A threonine on a β-strand stood at the centre of this site, offering a binder both its backbone for strand pairing and its small hydroxyl side chain. It belonged to the target, a bacterial DUF2007 domain-containing protein, and the binder was a nanobody. Nothing here was measured in an experiment: both the structures and the effects on binding were predicted by computation.

Target sequence: MDEKLVTISTHGTIMDAEIEKSLLESEGIEGFIRNLFANALYPGLLGEVELQVREEDVEKALVALGR

Starting nanobody, numbered sequentially rather than by an antibody scheme: QVQLQESGGGLVQAGGSLRLSCAASGNISSILRVGWYRQAPGKERELVASIWRSGLAFYADSVKGRFTISRDNAKNTVYLQMNSLKPEDTAVYYCAALVRRSIGGRLYVREDLMYWGQGTQVTVSS

The predicted pose of the binder on its target:
């Protein structure tokens, strides 16, 4: 059962998403990757690969990413 | 939907001070960060200062020590206190709110879809 997750960035490749996820995890923030390529239900809003965090972690994650 | 209204701009002599205000209304609970941006003629828009819901604040190097961003939660207003103003601070100043959005039941944050105020002119004369 998934918790509420918030997409904080989108990427063209899984590799790029994993790089950002690794940065978050080095700061103690758990990241989750969702690959939308194989499921195009909402293809026009975001890129193919989403990096997500728990709702309570959004500020910390964005600060850690320099955003 | 969030609405932002700036005020406090004007004409001031170099070395003077101004305080800008950014009053927020609408879906205020969705706001994660409010930032002040500025754009001078012929230049790209740049971030000047921002304040997160937590109170964490950031400043551009060009304004550190001169500008202070703050928030009054009771009034849902973010302020930019600008001291020791220089002619190069002349610009239109905008506030912008970064919000958590829901589209199709999915939550996301997009900096390219921030809500923006109308802008207020700050002119610093020599």
């Amino acid at each position: 059962m998934d918790e509420k997750l918030v997409t904080i960035s989108t990427h063209g490749t899984i590799m790029d998403a994993e790089i950002e996820k690794s940065l978050l995890e080095s700061e103690g923030i758990e990241g989750f990757i969702r690959n939308l390529f194989a499921n195009a239900l909402y293809p026009g809003l975001l890129g193919e690969v989403e990096l997500q965090v728990r709702e309570e972690d959004v500020e910390k994650a964005l600060v850690a990413l320099g955003r | 939907q969030v609405q932002l209204q700036e005020s406090g701009g004007g004409l001031v002599q170099a070395g003077g001070s101004l305080r800008l205000s950014c009053a927020a209304s609408g879906n205020i609970s969705s706001i994660l960060r409010v930032g002040w941006y500025r754009q001078a003629p012929g230049k790209e828009r740049e971030l000047v200062a921002s304040i997160w819901r937590s109170g964490l604040a950031f400043y551009a190097d060009s304004v550190k020590g001169r500008f202070t961003i703050s928030r009054d939660n009771a009034k849902n207003t973010v302020y930019l206190q600008m001291n020791s103003l220089k002619p190069e601070d002349t610009a239109v100043y905008y506030c912008a709110a970064l919000v958590r959005r829901s589209i199709g039941g999915r939550l996301y944050v997009r900096e390219d879809l921030m809500y923006w105020g109308q802008g207020t002119q700050v002119t610093v004369s020599s």

In the starting model, L107 and V109 of the binder's CDR3 formed backbone hydrogen bonds with that threonine, target T7. In CDR2, W52, S54 and L56 met the target helix carrying E59, L62 and V63, while R33 in CDR1 reached the backbone of target R67. Each candidate was made from the template, meaning the best design so far.

W52Y/S54R scored far below the starting template. Binder W52 had rested on target E59, L62 and V63, and binder S54 had hydrogen-bonded to E59 through both backbone and side chain. The candidate could not be placed reliably, so the smaller ring, the bulky arginine or both may have been responsible.

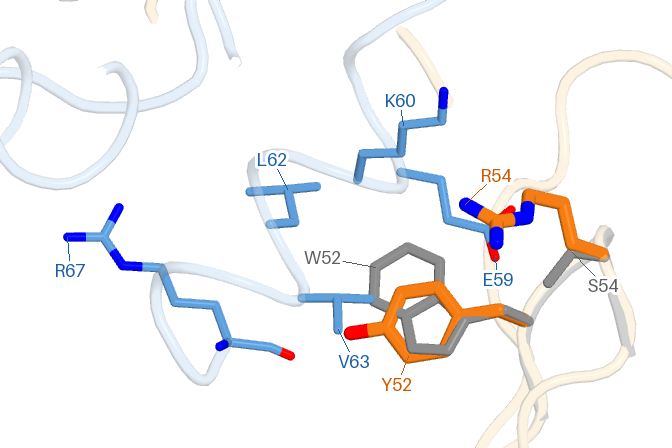
W52Y/S54R is laid onto the template's pose near target E59, L62 and V63, with old side chains gray, new ones orange and target residues blue. In every panel, a dashed line is a polar contact in that particular model; only those that persist from model to model count as bonds in the text.

With W52Y/Y108S, predicted affinity decreased sharply. The edits shrank two aromatic side chains, one against the target helix and one against target T7, and no dependable pose emerged. The recurrence of W52Y cast suspicion on it, although it was never tested alone.

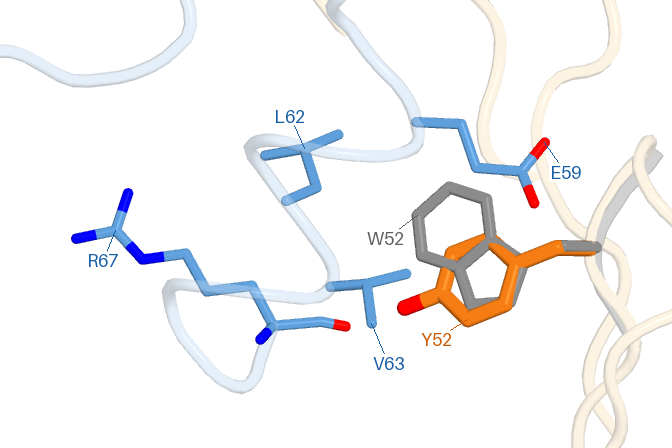
W52Y is overlaid on the template's pose beside target E59, L62 and V63.

R106D/R110D scored level with the template. Binder R106 had formed a salt bridge with target E50 while lying close to the like-charged target R34, and aspartate paired with R34 instead. Binder position 110 made no lasting contact either way, while binder E111 gained a salt bridge to target R67. The changes in charge pairing may simply have cancelled out.

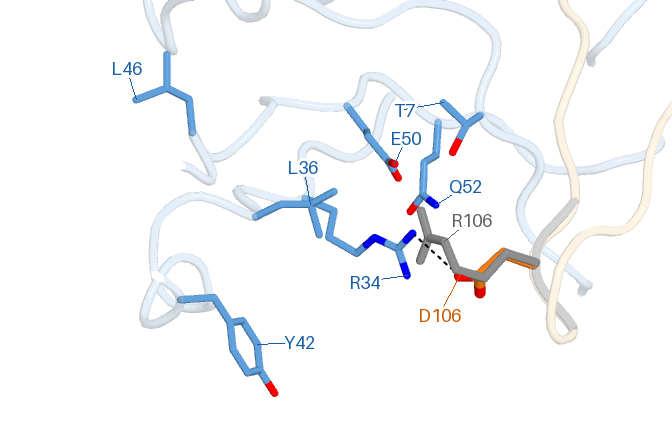
R106D is shown with target T7, R34 and E50.

R106S/Y108V left predicted affinity about the same. Serine only grazed target R34, giving up the E50 salt bridge along with the likely repulsion, and valine still lay against target T7. In this pairing, a ring at binder position 108 appeared dispensable.

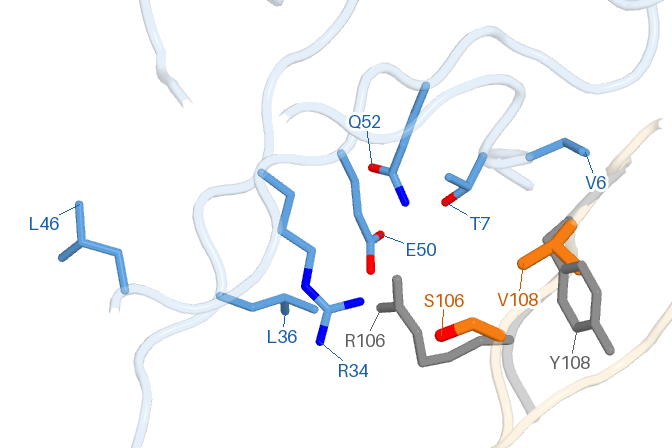
R106S/Y108V appears beside target T7, R34 and E50.

Y108R was expected to hurt binding greatly. The binder traded tyrosine's packing on target T7 for a salt bridge to target E50, and its E111 also paired with target R67. Nonpolar contact with the threonine was apparently worth more than these new charge pairs.

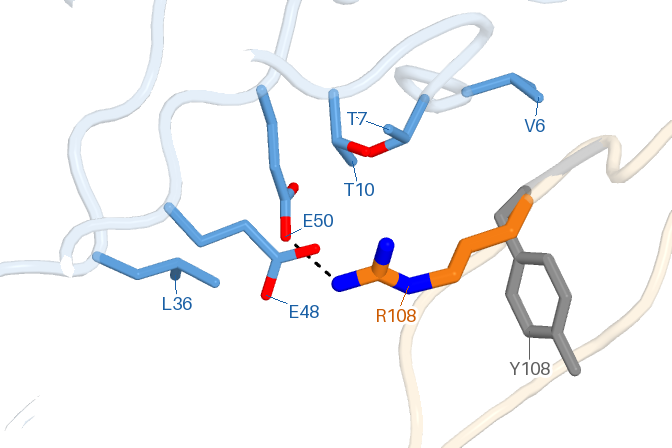
Y108R is drawn with target T7, E48 and E50.

R53K/Y108F scored above the starting design and became the template. Lysine, like arginine before it, only brushed target E59, and phenylalanine kept the contact with target T7 without tyrosine's hydroxyl. Binder E111 gained its salt bridge to target R67, but that had also appeared in candidates that did not improve. A less polar ring may have suited the site, though neither edit could be credited separately.

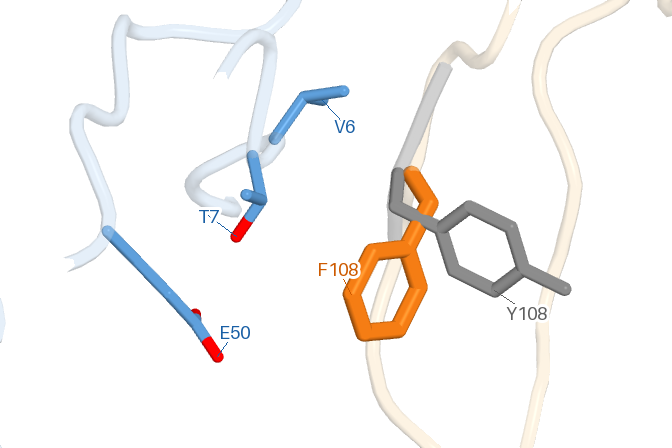
Y108F is shown against target V6, T7 and E50.

R100L/R101H increased predicted affinity, and both edits were carried forward. Binder R100 had lain against target V6 and E55 and formed a salt bridge with the latter. Leucine kept both packing contacts without the charge, while binder V109 gained contact with target I8 and L62. Binder position 101 had no stable partner before or after. Hydrophobic fit at position 100 was a plausible explanation, but the two edits were not separated.

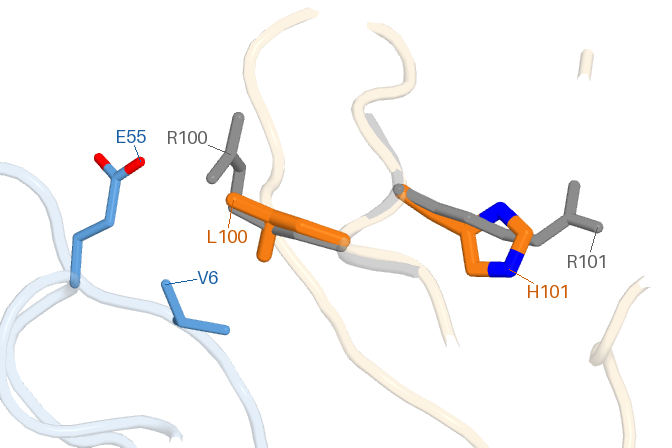
R100L/R101H appears with target V6 and E55.

L107Y made no appreciable difference to predicted affinity and was not kept. Tyrosine reproduced leucine's contacts with target K4 and V6 and its backbone hydrogen bond to target T7. The larger side chain seemed to fit without adding anything.

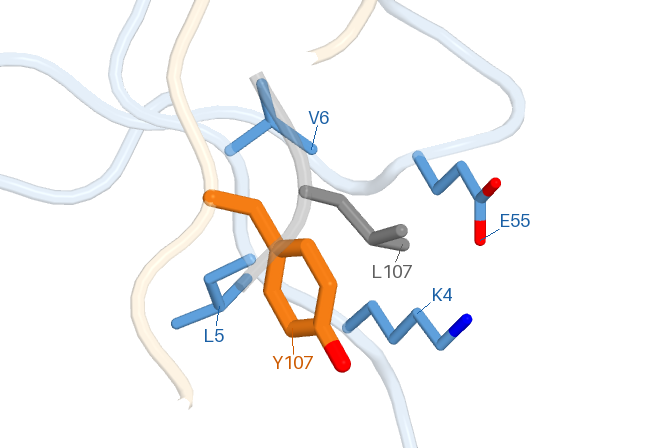
L107Y is drawn beside target K4, L5 and V6.

R33Y/L107G scored far below the template. Binder R33 had hydrogen-bonded to the backbone of target R67, and binder L107 had covered target K4 and V6 while pairing with T7. Glycine offers no side chain for packing and tends to loosen a strand, but without a trustworthy pose the loss could not be assigned to either edit.

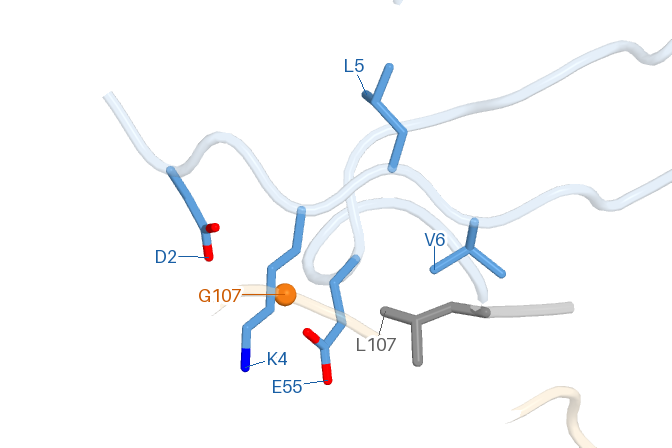
L107G is laid onto the template's pose near target K4 and V6.

For L98K, predicted affinity decreased. Leucine had made only glancing contact with target L62, whereas lysine hydrogen-bonded to the backbone of target R67. Meanwhile binder R33 and E111 lost their bonds to R67, and binder V109 lost contact with target I8. The lysine probably competed for a partner that was already engaged.

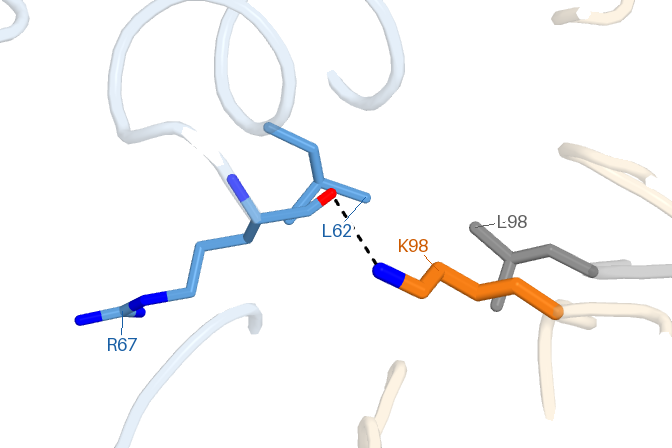
L98K is shown with target L62 and R67.

R106Y was expected to help binding, and this candidate became the template. Arginine had bridged to target E50 at the price of sitting near target R34. Tyrosine removed that like-charge pairing, and it both hydrogen-bonded to and packed against target T7 and E50. Aspartate and serine had also removed the positive charge, in paired edits that brought no gain, so the benefit likely came from the added contacts of the ring and hydroxyl.

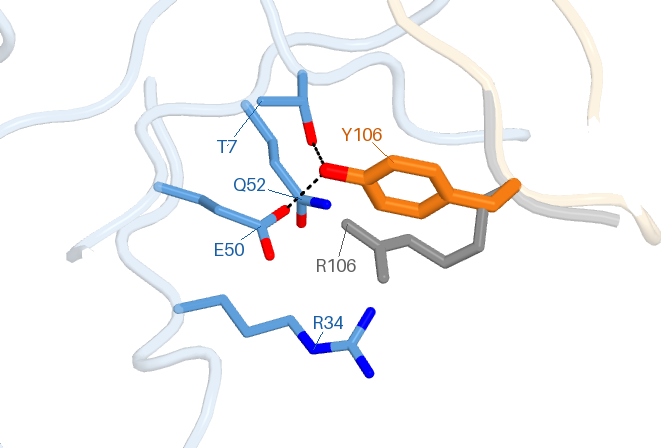
R106Y appears among target T7, R34, E50 and Q52.

L32Q/V109A brought a large decrease in predicted affinity. Glutamine lost leucine's faint contact with target V58, while alanine kept the backbone bond to target T7. Elsewhere, binder S54 lost its backbone bond to target E59 and binder Y106 its packing on T7, although binder R110 gained contact with target I8. These scattered changes suggested a shift in how the loops sat, which either edit could have caused.

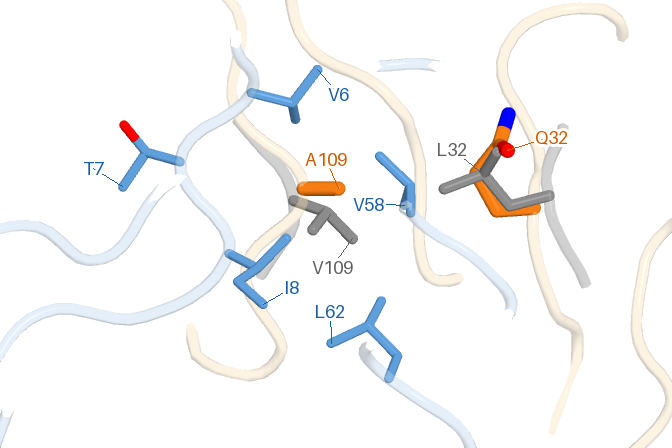
L32Q/V109A is drawn with target T7, I8, V58 and L62.

W52H/E111W was expected to hurt binding severely. Histidine still touched target E59 and V63 but no longer reached L62, and tryptophan lay against target R67 without glutamate's salt bridge. Binder L100 also lost contact with target E55. New packing by binder R33 on R67 and binder L98 on L62 evidently did not compensate.

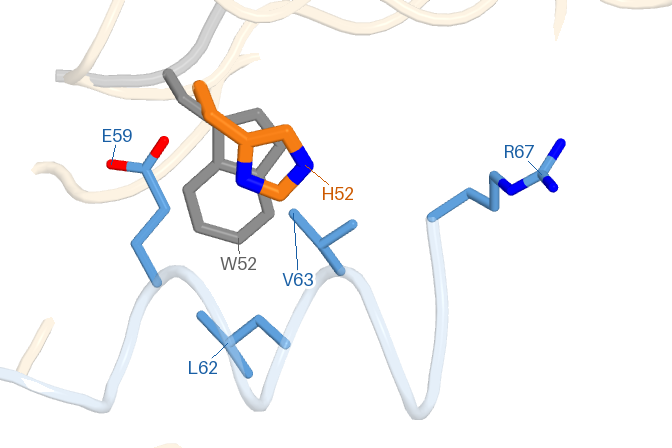
W52H is shown beside target E59, L62 and V63.

R33L/Y106E scored far below the template. Leucine could not replace arginine's hydrogen bond to target R67, and glutamate exchanged tyrosine's contacts with target T7 and E50 for a salt bridge to target R34. Binder L56 also left target V63, while binder L32 settled against target V58. Both edits removed hydrogen bonds, so both may have contributed.

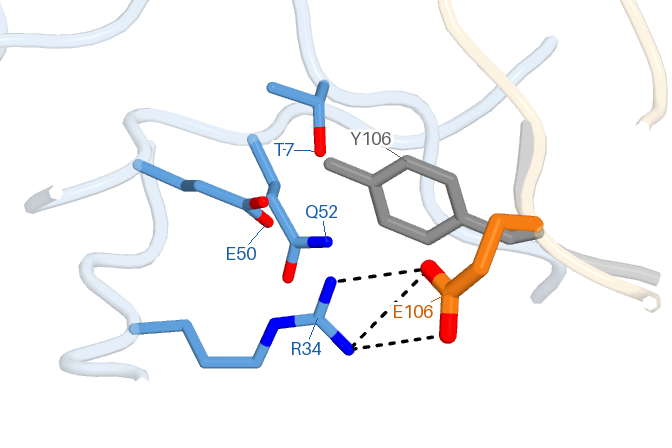
Y106E appears with target T7, R34 and E50.

K53N was predicted to be neutral, and the template stayed as it was. Asparagine, like lysine, merely skimmed target E59, as might be expected at the rim of an interface.

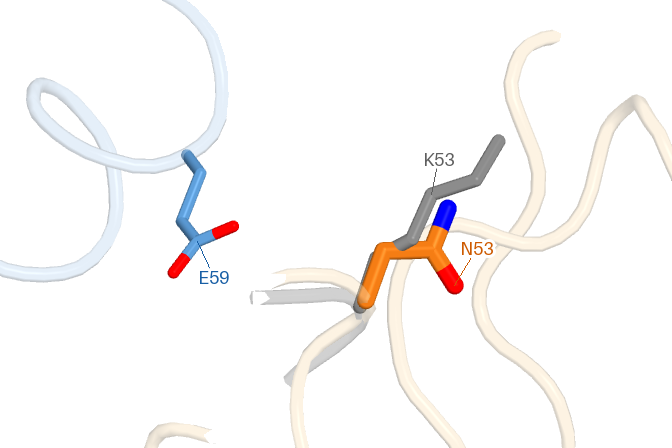
K53N is drawn next to target E59.

L56Q scored about even with the template and was not adopted. Leucine's packing on target V63 gave way to light contact with target E59 and V63, suggesting that this hydrophobic contact contributed little.

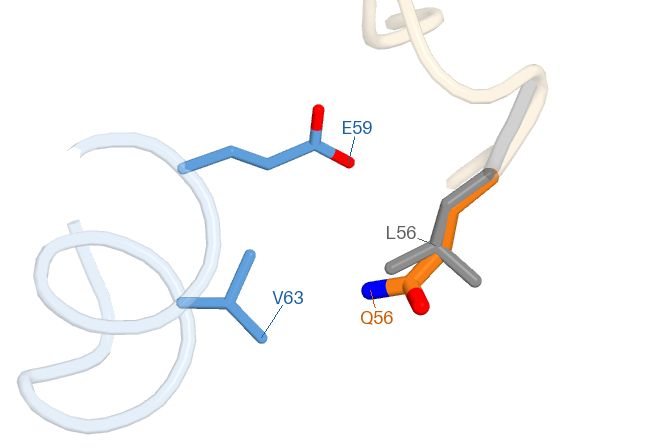
L56Q is shown with target E59 and V63.

The best design overall carried R53K/R100L/R101H/R106Y/Y108F. It scored far above the starting nanobody, and its interface was modelled with confidence.

Final sequence: QVQLQESGGGLVQAGGSLRLSCAASGNISSILRVGWYRQAPGKERELVASIWKSGLAFYADSVKGRFTISRDNAKNTVYLQMNSLKPEDTAVYYCAALVLHSIGGYLFVREDLMYWGQGTQVTVSS

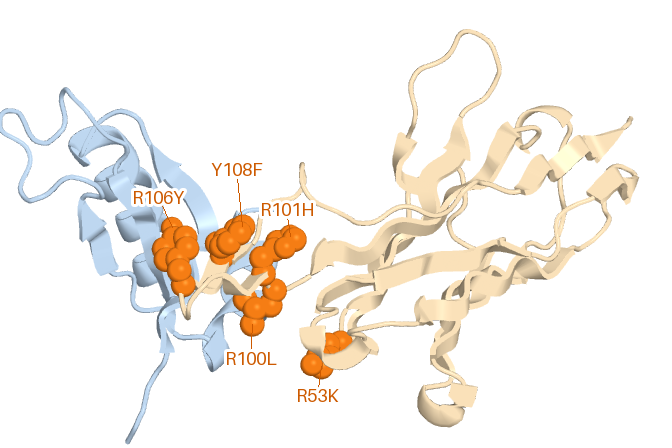
The whole final complex shows the target in pale blue and the binder in pale orange, with side chains that differ from the start as orange spheres.

Taken together, the predictions favored a binder whose CDR3 paired with target T7 through the backbone at positions 107 and 109 and surrounded that strand with uncharged side chains. That meant tyrosine at binder position 106, the only gain traced to a single edit, a nonpolar residue such as phenylalanine at 108, leucine or tyrosine at 107, valine at 109 and probably leucine at 100. They also favored keeping binder W52 and S54 against the target helix, and binder R33 and E111 around target R67, although that evidence came from paired edits. Binder positions 53 and 56 tolerated change. The edits to avoid were positive charge at binder positions 98 or 108 and, less certainly, smaller side chains at 52, 107 or 109. No candidate that traded existing packing for a new salt bridge was predicted to bind better.